# Fitting an antibody Fv to a LysR family regulator

A surface that mixes charged side chains, exposed backbone and nonpolar patches is awkward to bind, because an antibody has to cover the greasy parts without burying polar groups that lack partners. That was the problem at this mostly helical site on a LysR family transcriptional regulator from Roseobacteraceae.

Target sequence, possibly one domain of the protein: MDITLIKTFIEVANTGSFVAARDRLFVTQSAISLRIQRLEGSLGHQLFTRSKAGAVLTAEGQQFEPYALSLLKVWEEARQKIQFLMAMSVRLASAHNIRSGRVWGFAGSMPYRSRCRN

Starting Fv: VH: EVQLQQSGAELVRAGSSVKMSCKASGYTSDRARDNWVKQRPGQGLEWIGYIIPGSGVTKYNEKFKGKTTLTVDKSSSTAYMQLRSLTSEDSAVYFCARMERSGIYWDKDYWGQGTTLTVSS VL: DISMTQGTSSLSARLGDRVTISCRASQDILNHVNWYQQKPDGTVSLLIYYADKLYSGVPSRFSGSGSGTDYSLTISTLEQEDIATYFCQQLFSSPYTFGGGTKLEIK

Co-folded model of the target and the binder:
């Protein structure tokens, strides 16, 4: 399971449009379709149907959407924590060397808060 | 910032239909949902459904499917809700509420002022 | 359908009190909960999204907590402008149901 499939699912669900999702993700239409097909294959269910109004979530797609958002949340939190630990390691190494105070300026980009440590 | 301006109060006869509007001003996002919410006098909030303004994709509360039709006019940034076969149970304040997603969360939320509907027999 | 139960329909407190409003879902909703304030004039606004995230511009005396089926909104120090009715809403599964509301009054 590739997190890119989850991101693609969410963009199609959010916009209701494969075209809008393609444009937001900067990929080809065939890439969007393939990613959705891979995800559906992995889950064993269709997640979208095509209608005159656009890409419509199936019942299974509706069920999956909140879990998809939770997967992205956990993924982004894990990435932020790894970046924070790397920044702490660089700061500690700089302090032990006593050469110059270089501040590693990667603040977390978590949607609900960010935390600075100095 | 988005502001939502709803159409004015309506007094209509039972059995007729009404169509109310919700005009968005400001930047329109394609990661948006225009929700409609019912509030009967002295009662709580009831979710009717949403429409995605960019695509016109809808999702309805099954209780309101058949009673309501949600549409958008993308050129005027206006969402519409039509209620048909009106009864006294449809007398309520109706809100439109736009939610928008900037990242992984629906972290932008805007409510209209509400439209009061009174259905007379 | 997922029901959202606010156990208290009305709550009285004094200015400066710590106030907690509860909301219980009929199943696990994975923190897909919003909290709204409806002022006496009918104006509705978001306070908390995704269970515990403070909406932009909302005073820091408001906070959200909980997981699974049990969620809470807390006002750390009650102010006069906080007189309102408070609603939770689940955004996990359609229909996206609201709780019945808790009307907050000052003693």
């Amino acid at each position: 399971m590739d997190i890119t499939l989850i991101k693609t699912f969410i963009e199609v669900a959010n916009t209701g449009s494969f075209v809008a999702a393609r444009d937001r993700l900067f990929v080809t239409q065939s890439a969007i379709s393939l990613r959705i097909q891979r995800l559906e294959g992995s889950l064993g269910h269709q997640l979208f149907t095509r209608s005159k109004a656009g890409a419509v979530l199936t019942a299974e797609g509706q069920q999956f959407e909140p879990y998809a958002l939770s997967l992205l949340k956990v993924w982004e939190e894990a990435r932020q924590k790894i970046q924070f630990l790397m920044a702490m390691s660089v700061r500690l190494a700089s302090a032990h060397n006593i050469r110059s105070g270089r501040v590693w300026g990667f603040a977390g980009s978590m949607p609900y808060r960010s935390r600075c440590r100095n | 910032e988005v502001q939502l301006q709803q159409s004015g109060a309506e007094l209509v006869r039972a059995g007729s239909s009404v169509k109310m509007s919700c005009k968005a001003s400001g930047y329109t996002s394609d990661r948006a949902r225009d929700n409609w919410v019912k509030q009967r006098p002295g009662q709580g909030l009831e979710w009717i459904g949403y429409i995605i303004p960019g695509s016109g994709v809808t999702k309805y509360n099954e209780k309101f499917k058949g009673k309501t039709t949600l549409t958008v006019d993308k050129s005027s940034s206006t969402a519409y809700m039509q209620l048909r076969s009106l009864t006294s149970e449809d007398s309520a304040v109706y809100f439109c509420a736009r939610m928008e997603r900037s990242g992984i969360y629906w972290d932008k939320d805007y409510w209209g002022q509400g439209t009061t509907l009174t259905v007379s027999s | 359908d997922i029901s959202m139960t606010q156990g208290t329909s009305s709550l009285s407190a004094r200015l400066g009190d710590r106030v907690t409003i509860s909301c219980r879902a009929s199943q696990d909703i994975l923190n897909h909960v919003n909290w709204y304030q409806q002022k006496p004039d009918g104006t509705v606004s978001l306070l908390i999204y995704y269970a515990d995230k403070l909406y932009s511009g909302v005073p820091s005396r408001f906070s959200g907590s909980g997981s699974g089926t049990d969620y809470s909104l807390t006002i750390s120090t009650l102010e006069q402008e906080d007189i309102a009715t408070y609603f939770c809403q689940q955004l996990f599964s359609s229909p996206y149901t609201f709780g019945g509301g808790t009307k907050l009054e000052i003693k």

Binding was never measured, so every structure and outcome here is a computational prediction. Numbering runs sequentially along each chain. Antibody residues are marked heavy or light, and all others belong to the target.

## The heavy loops around Glu11, Asn14 and Glu65

Round 1 made heavy W106D in CDR-H3, replacing a tryptophan that lay against Asn14. Computed binding went up, and this became the working design. The aspartate had no lasting target contact, but heavy Arg33 gained a hydrogen bond to the Ala13 backbone, while heavy Arg101 gained one to Asn14 and a salt bridge to Glu65. The benefit was probably indirect, with removal of the bulky ring letting the arginines settle.

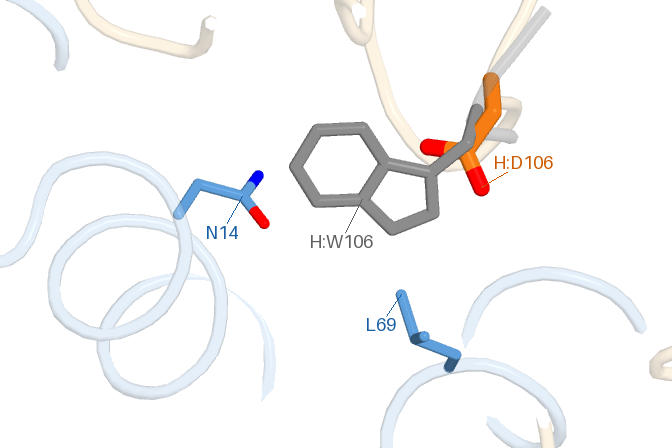
Heavy W106D beside Asn14 and Leu69, with the old side chain gray, the new one orange and target residues blue. Throughout, dashed lines are the polar contacts of just the one model drawn; some don't hold up in repeat predictions, and the text doesn't count them.

Round 2 combined heavy R33Y, heavy R101L and light F92R. The arginines held the contacts just described, and the CDR-L3 phenylalanine covered Pro66 and Tyr67. The variant scored far below the working design and could not be placed reliably on the target. Removing both partners of Glu65 and putting a charge on a nonpolar patch were each plausible causes.

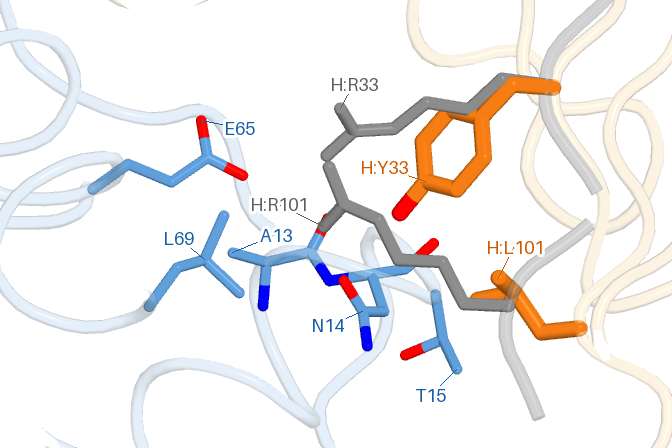
Heavy R33Y and R101L, overlaid on the earlier pose, with Ala13, Asn14, Thr15, Glu65 and Leu69.

Round 3 tried heavy R31K in CDR-H1, where arginine paired with Glu11 and rested against the like-charged Arg24. Computed binding went down. Lysine kept the same contacts, so these did not explain the loss.

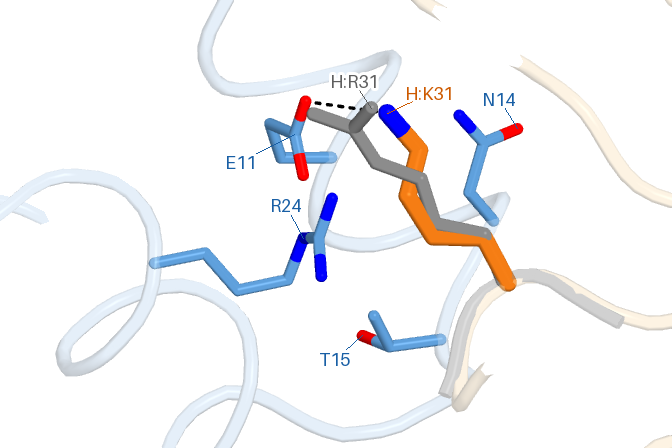
Heavy R31K with Glu11, Asn14, Thr15 and Arg24.

## The Pro66 patch and the Gly16 loop

Round 4 brought together heavy R33H, light H32Y and light F92L. Heavy Arg33 had linked Ala13 and Glu65, and light Phe92 had covered Pro66 and Tyr67. Light His32, in CDR-L1, had touched Pro66 and Leu69 and hydrogen-bonded to Ser70 and the Pro66 backbone. The result was a far poorer predicted binder, with no trustworthy bound arrangement. Histidine, shorter and mostly neutral, may have failed to replace the arginine, though the blame could not be divided.

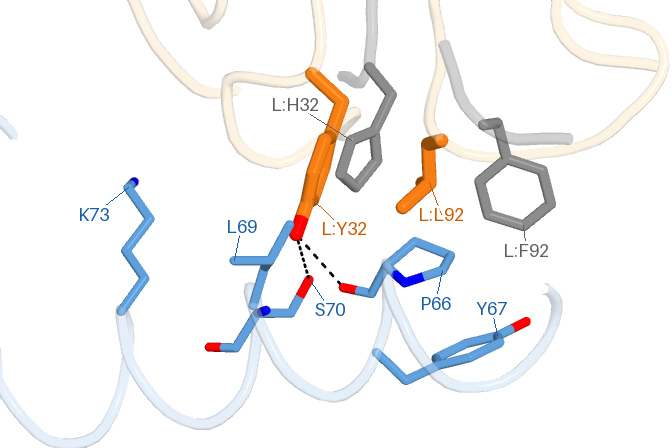
Light H32Y and F92L with Pro66, Tyr67, Leu69, Ser70 and Lys73.

In round 5, heavy S55R replaced a CDR-H2 serine that hydrogen-bonded to the Thr15 backbone and sat against Gly16. It scored below the working design. The arginine reached Ser17 and the Ala53 backbone instead, and heavy Val57 traded Gly16 for Ala53. This loop apparently suited a short side chain that could bond at close range.

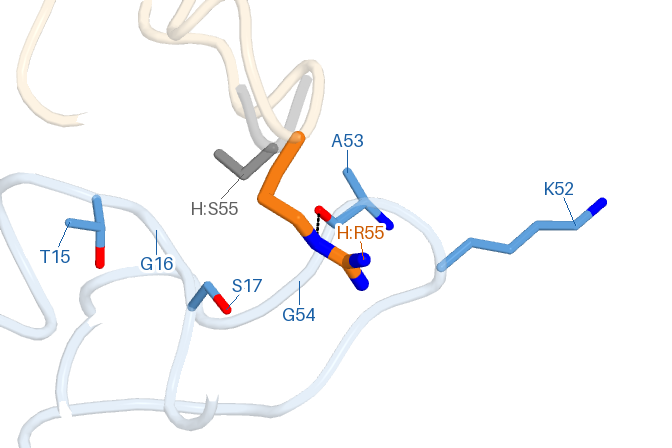
Heavy S55R with Thr15, Gly16, Ser17, Lys52, Ala53 and Gly54.

## The helices bearing Glu11 and Leu72

Round 6 introduced heavy G103Y at a CDR-H3 glycine that only grazed Asn14. This was a better predicted binder and was carried forward. The tyrosine lay against Lys7 and Ile10 on one helix and Leu69, Leu72, Lys73 and Glu76 on another, probably filling space that glycine had left empty. Even charged residues offer a ring useful surface through their hydrocarbon stems.

Nearby, heavy Arg31 met Asn14, the heavy Ser102 backbone hydrogen-bonded to Lys73, and light Tyr50 bonded to Ser70. Heavy Asp30 lost its salt bridge with Arg24, and heavy Arg101 its bond to Asn14.

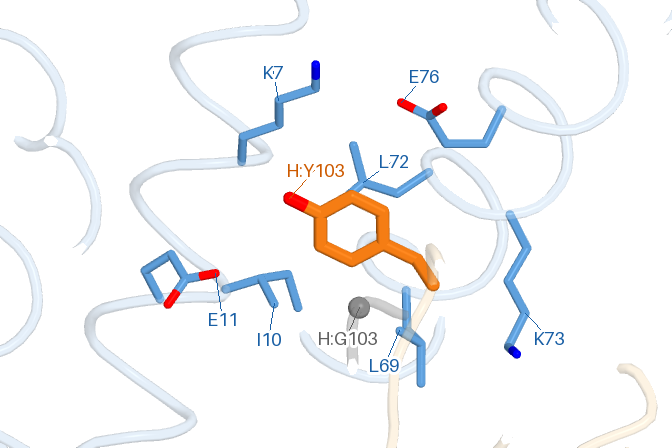
Heavy G103Y, with the old binder overlaid on the new pose, among Lys7, Ile10, Glu11, Leu69, Leu72, Lys73 and Glu76.

Round 7 reversed a charge with heavy R31D, where arginine paired with Glu11 and touched Asn14 and Arg24. Computed binding went down. Aspartate formed a salt bridge with Arg24 and touched Thr15, but gave up Glu11 and Asn14. Since lysine had also fallen short, arginine's reach and broad guanidinium group may have mattered along with its charge.

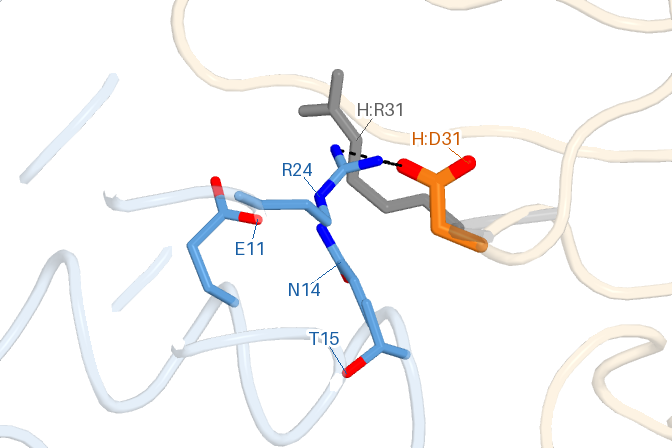
Heavy R31D with Glu11, Asn14, Thr15 and Arg24.

## The helix under the light chain

Round 8 combined heavy D30T, light H32F and light S93Y. Heavy Asp30 by then only skimmed Asn14, Thr15, Ala20 and Arg24. Light His32 still engaged Pro66, Leu69 and Ser70, and light Ser93 had no regular partner. The trio scored above the working design and took its place.

Heavy Thr30 remained peripheral. Light Phe32 covered Pro66 and Leu69 without histidine's hydrogen bonds, and light Tyr93 added packing against Gln62 and Gln63. Heavy Arg101 regained a salt bridge with Glu65, while light Tyr50 lost its bond to Ser70. Broader aromatic coverage may have outweighed the lost bonds, but no mutation was tested alone.

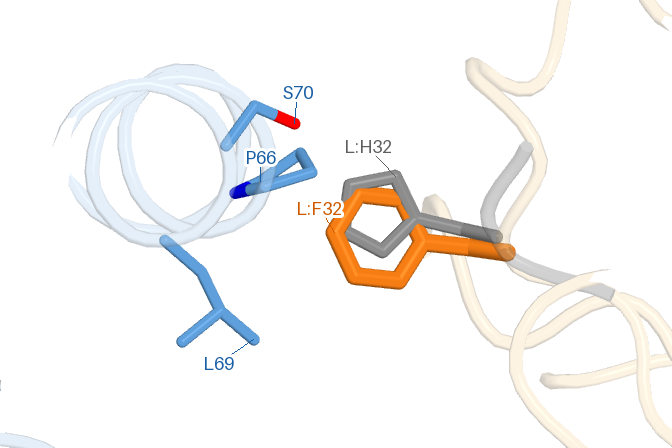
Light H32F with Pro66, Leu69 and Ser70.

Round 9 made heavy R33L, heavy D106A and light F32Y. The arginine had held Ala13 and Glu65, the aspartate had no stable contact, and the phenylalanine had covered Pro66 and Leu69. Computed binding went down sharply. Neither new heavy residue engaged the target, although light Tyr32 kept the packing and added hydrogen bonds to Pro66 and Ser70. The Fv shifted, losing heavy chain contacts with Ile10, Asn14 and Lys73. Every variant lacking heavy Arg33 had fared badly, which suggested an anchoring role, but each carried other mutations too.

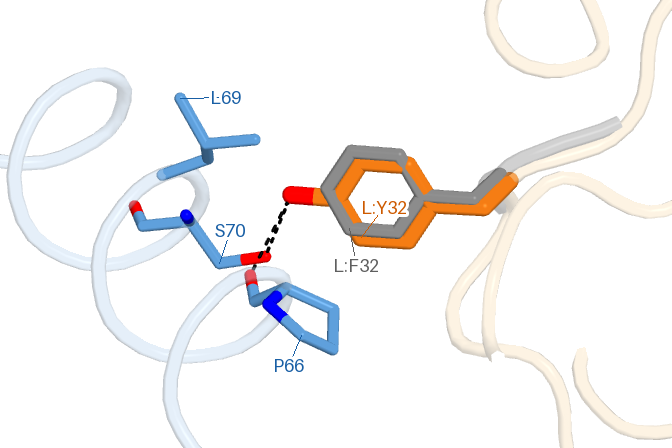
Light F32Y with Pro66, Leu69 and Ser70.

## Along CDR-H3 and CDR-H2

Round 10 tested heavy I104F at an isoleucine resting on Glu76. It scored about level with the working design and was not kept. Phenylalanine touched the same glutamate, so its extra bulk seemingly found nothing useful to cover.

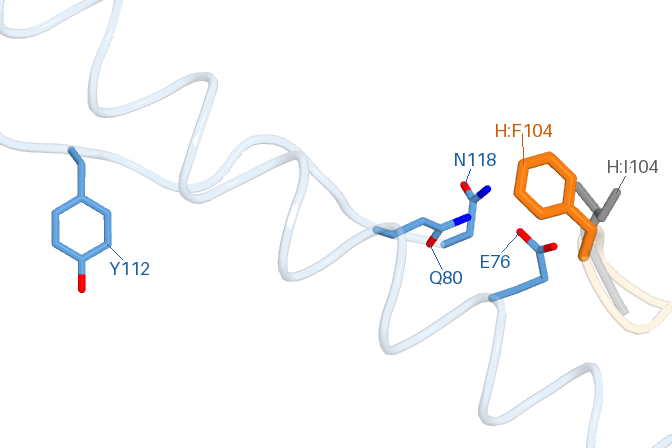
Heavy I104F with Glu76, Gln80, Tyr112 and Asn118.

Round 11 joined heavy I52T, K59V and S102P. The isoleucine had touched Thr15, the lysine had hydrogen-bonded to Gln62, and the serine backbone had bonded to Lys73. This was a much poorer predicted binder. Threonine still met Thr15, but both hydrogen bonds vanished. Heavy Arg101 also left Leu69, heavy Tyr103 left Glu76, and light Lys53 came near the like-charged Lys73. Proline may have distorted CDR-H3, though the CDR-H2 mutations could also have contributed.

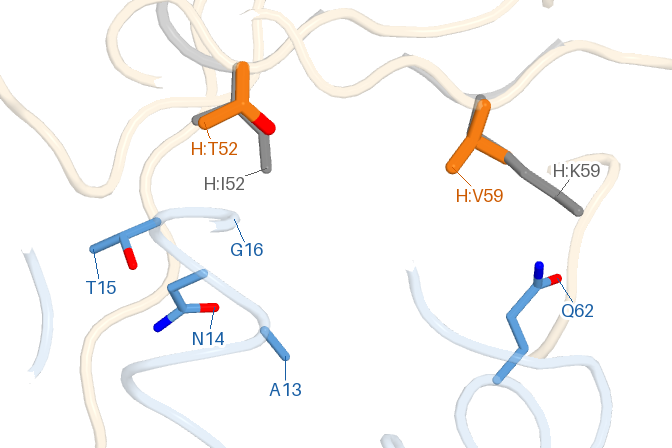
Heavy I52T and K59V with Ala13, Asn14, Thr15, Gly16 and Gln62.

In round 12, heavy D106E lengthened an acidic side chain that had no persistent target contact. Computed binding was essentially unchanged, and aspartate stayed. Glutamate found no partner either, consistent with an indirect role for this position.

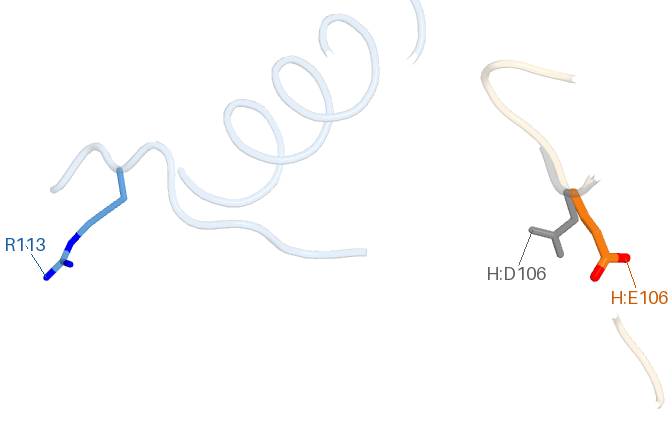
Heavy D106E with target Arg113.

## Packing against Pro66, Tyr67 and Thr15

Round 13 tried light F92L alone, replacing the ring over Pro66 and Tyr67. The variant scored below the working design. Leucine retained only Pro66, and heavy Arg101 lost its salt bridge to Glu65. Light Tyr93 picked up Pro66 and a hydrogen bond to the Gln63 backbone, apparently too little to compensate. The larger, flatter phenylalanine was probably needed to reach Tyr67.

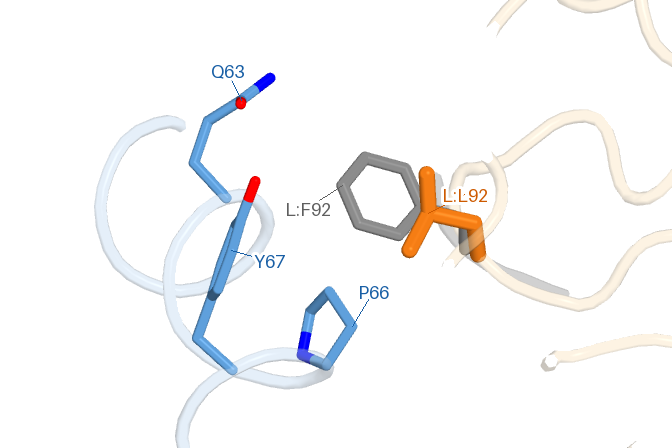
Light F92L with Gln63, Pro66 and Tyr67.

Round 14 made heavy I52L, light L30V and light F32L. The old residues had rested on Thr15, on Tyr67, and on Pro66 and Leu69, respectively. Computed binding went down a long way. Heavy Leu52 and light Val30 only brushed the target, light Leu32 lost Leu69, and heavy Arg33 lost its bond to Ala13. Heavy Val57 gained Ala53 and light Ser94 bonded to Gln62. Several small losses of fit likely added up, even though all three positions stayed hydrophobic.

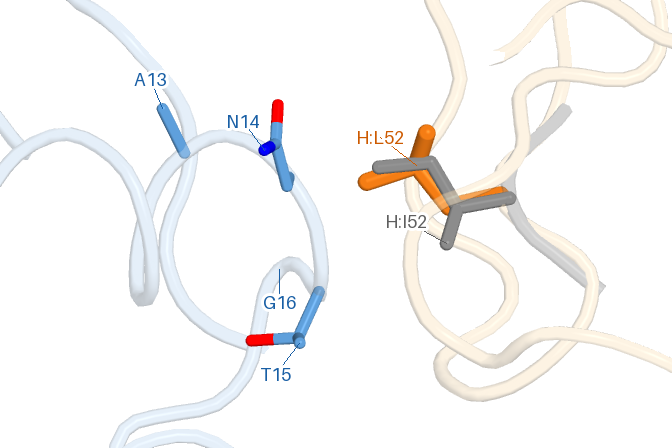
Heavy I52L with Ala13, Asn14, Thr15 and Gly16.

## The whole interface

The best design was the one from round 8, a far better predicted binder than the start, with a confidently modelled interface. It carried heavy D30T, G103Y and W106D, plus light H32F and S93Y.

Its sequence: VH: EVQLQQSGAELVRAGSSVKMSCKASGYTSTRARDNWVKQRPGQGLEWIGYIIPGSGVTKYNEKFKGKTTLTVDKSSSTAYMQLRSLTSEDSAVYFCARMERSYIYDDKDYWGQGTTLTVSS VL: DISMTQGTSSLSARLGDRVTISCRASQDILNFVNWYQQKPDGTVSLLIYYADKLYSGVPSRFSGSGSGTDYSLTISTLEQEDIATYFCQQLFYSPYTFGGGTKLEIK

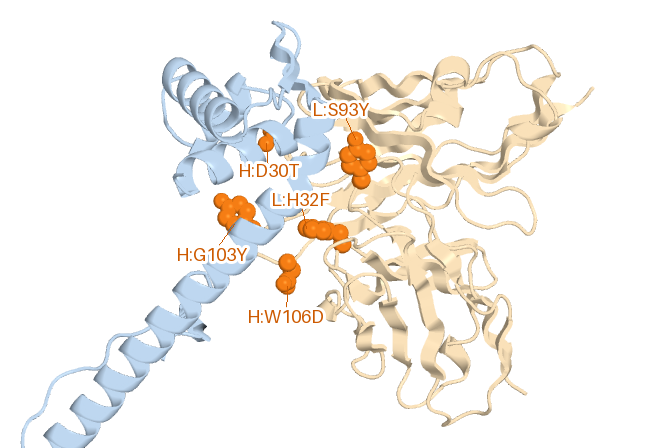
The final complex, with the target pale blue, the binder pale orange and side chains that differ from the start as orange spheres.

On the heavy chain, the predictions favored Tyr103 spanning the helices, Arg31 facing Glu11, and Arg33 and Arg101 facing Glu65, although the evidence for that pair came from combined mutations. They also favored a small hydrogen-bonding residue at heavy 55 and either acid over tryptophan at heavy 106. Heavy 104 accepted isoleucine or phenylalanine.

On the light chain, they favored phenylalanine at 92 and, less certainly, aromatic rings at 32 and 93 with leucine at 30. The changes to avoid were replacing the glutamate-facing arginines, putting a long side chain against the Gly16 loop, shrinking the cover over Pro66 and Tyr67, and possibly disturbing heavy Ile52, Lys59 or the Ser102 backbone.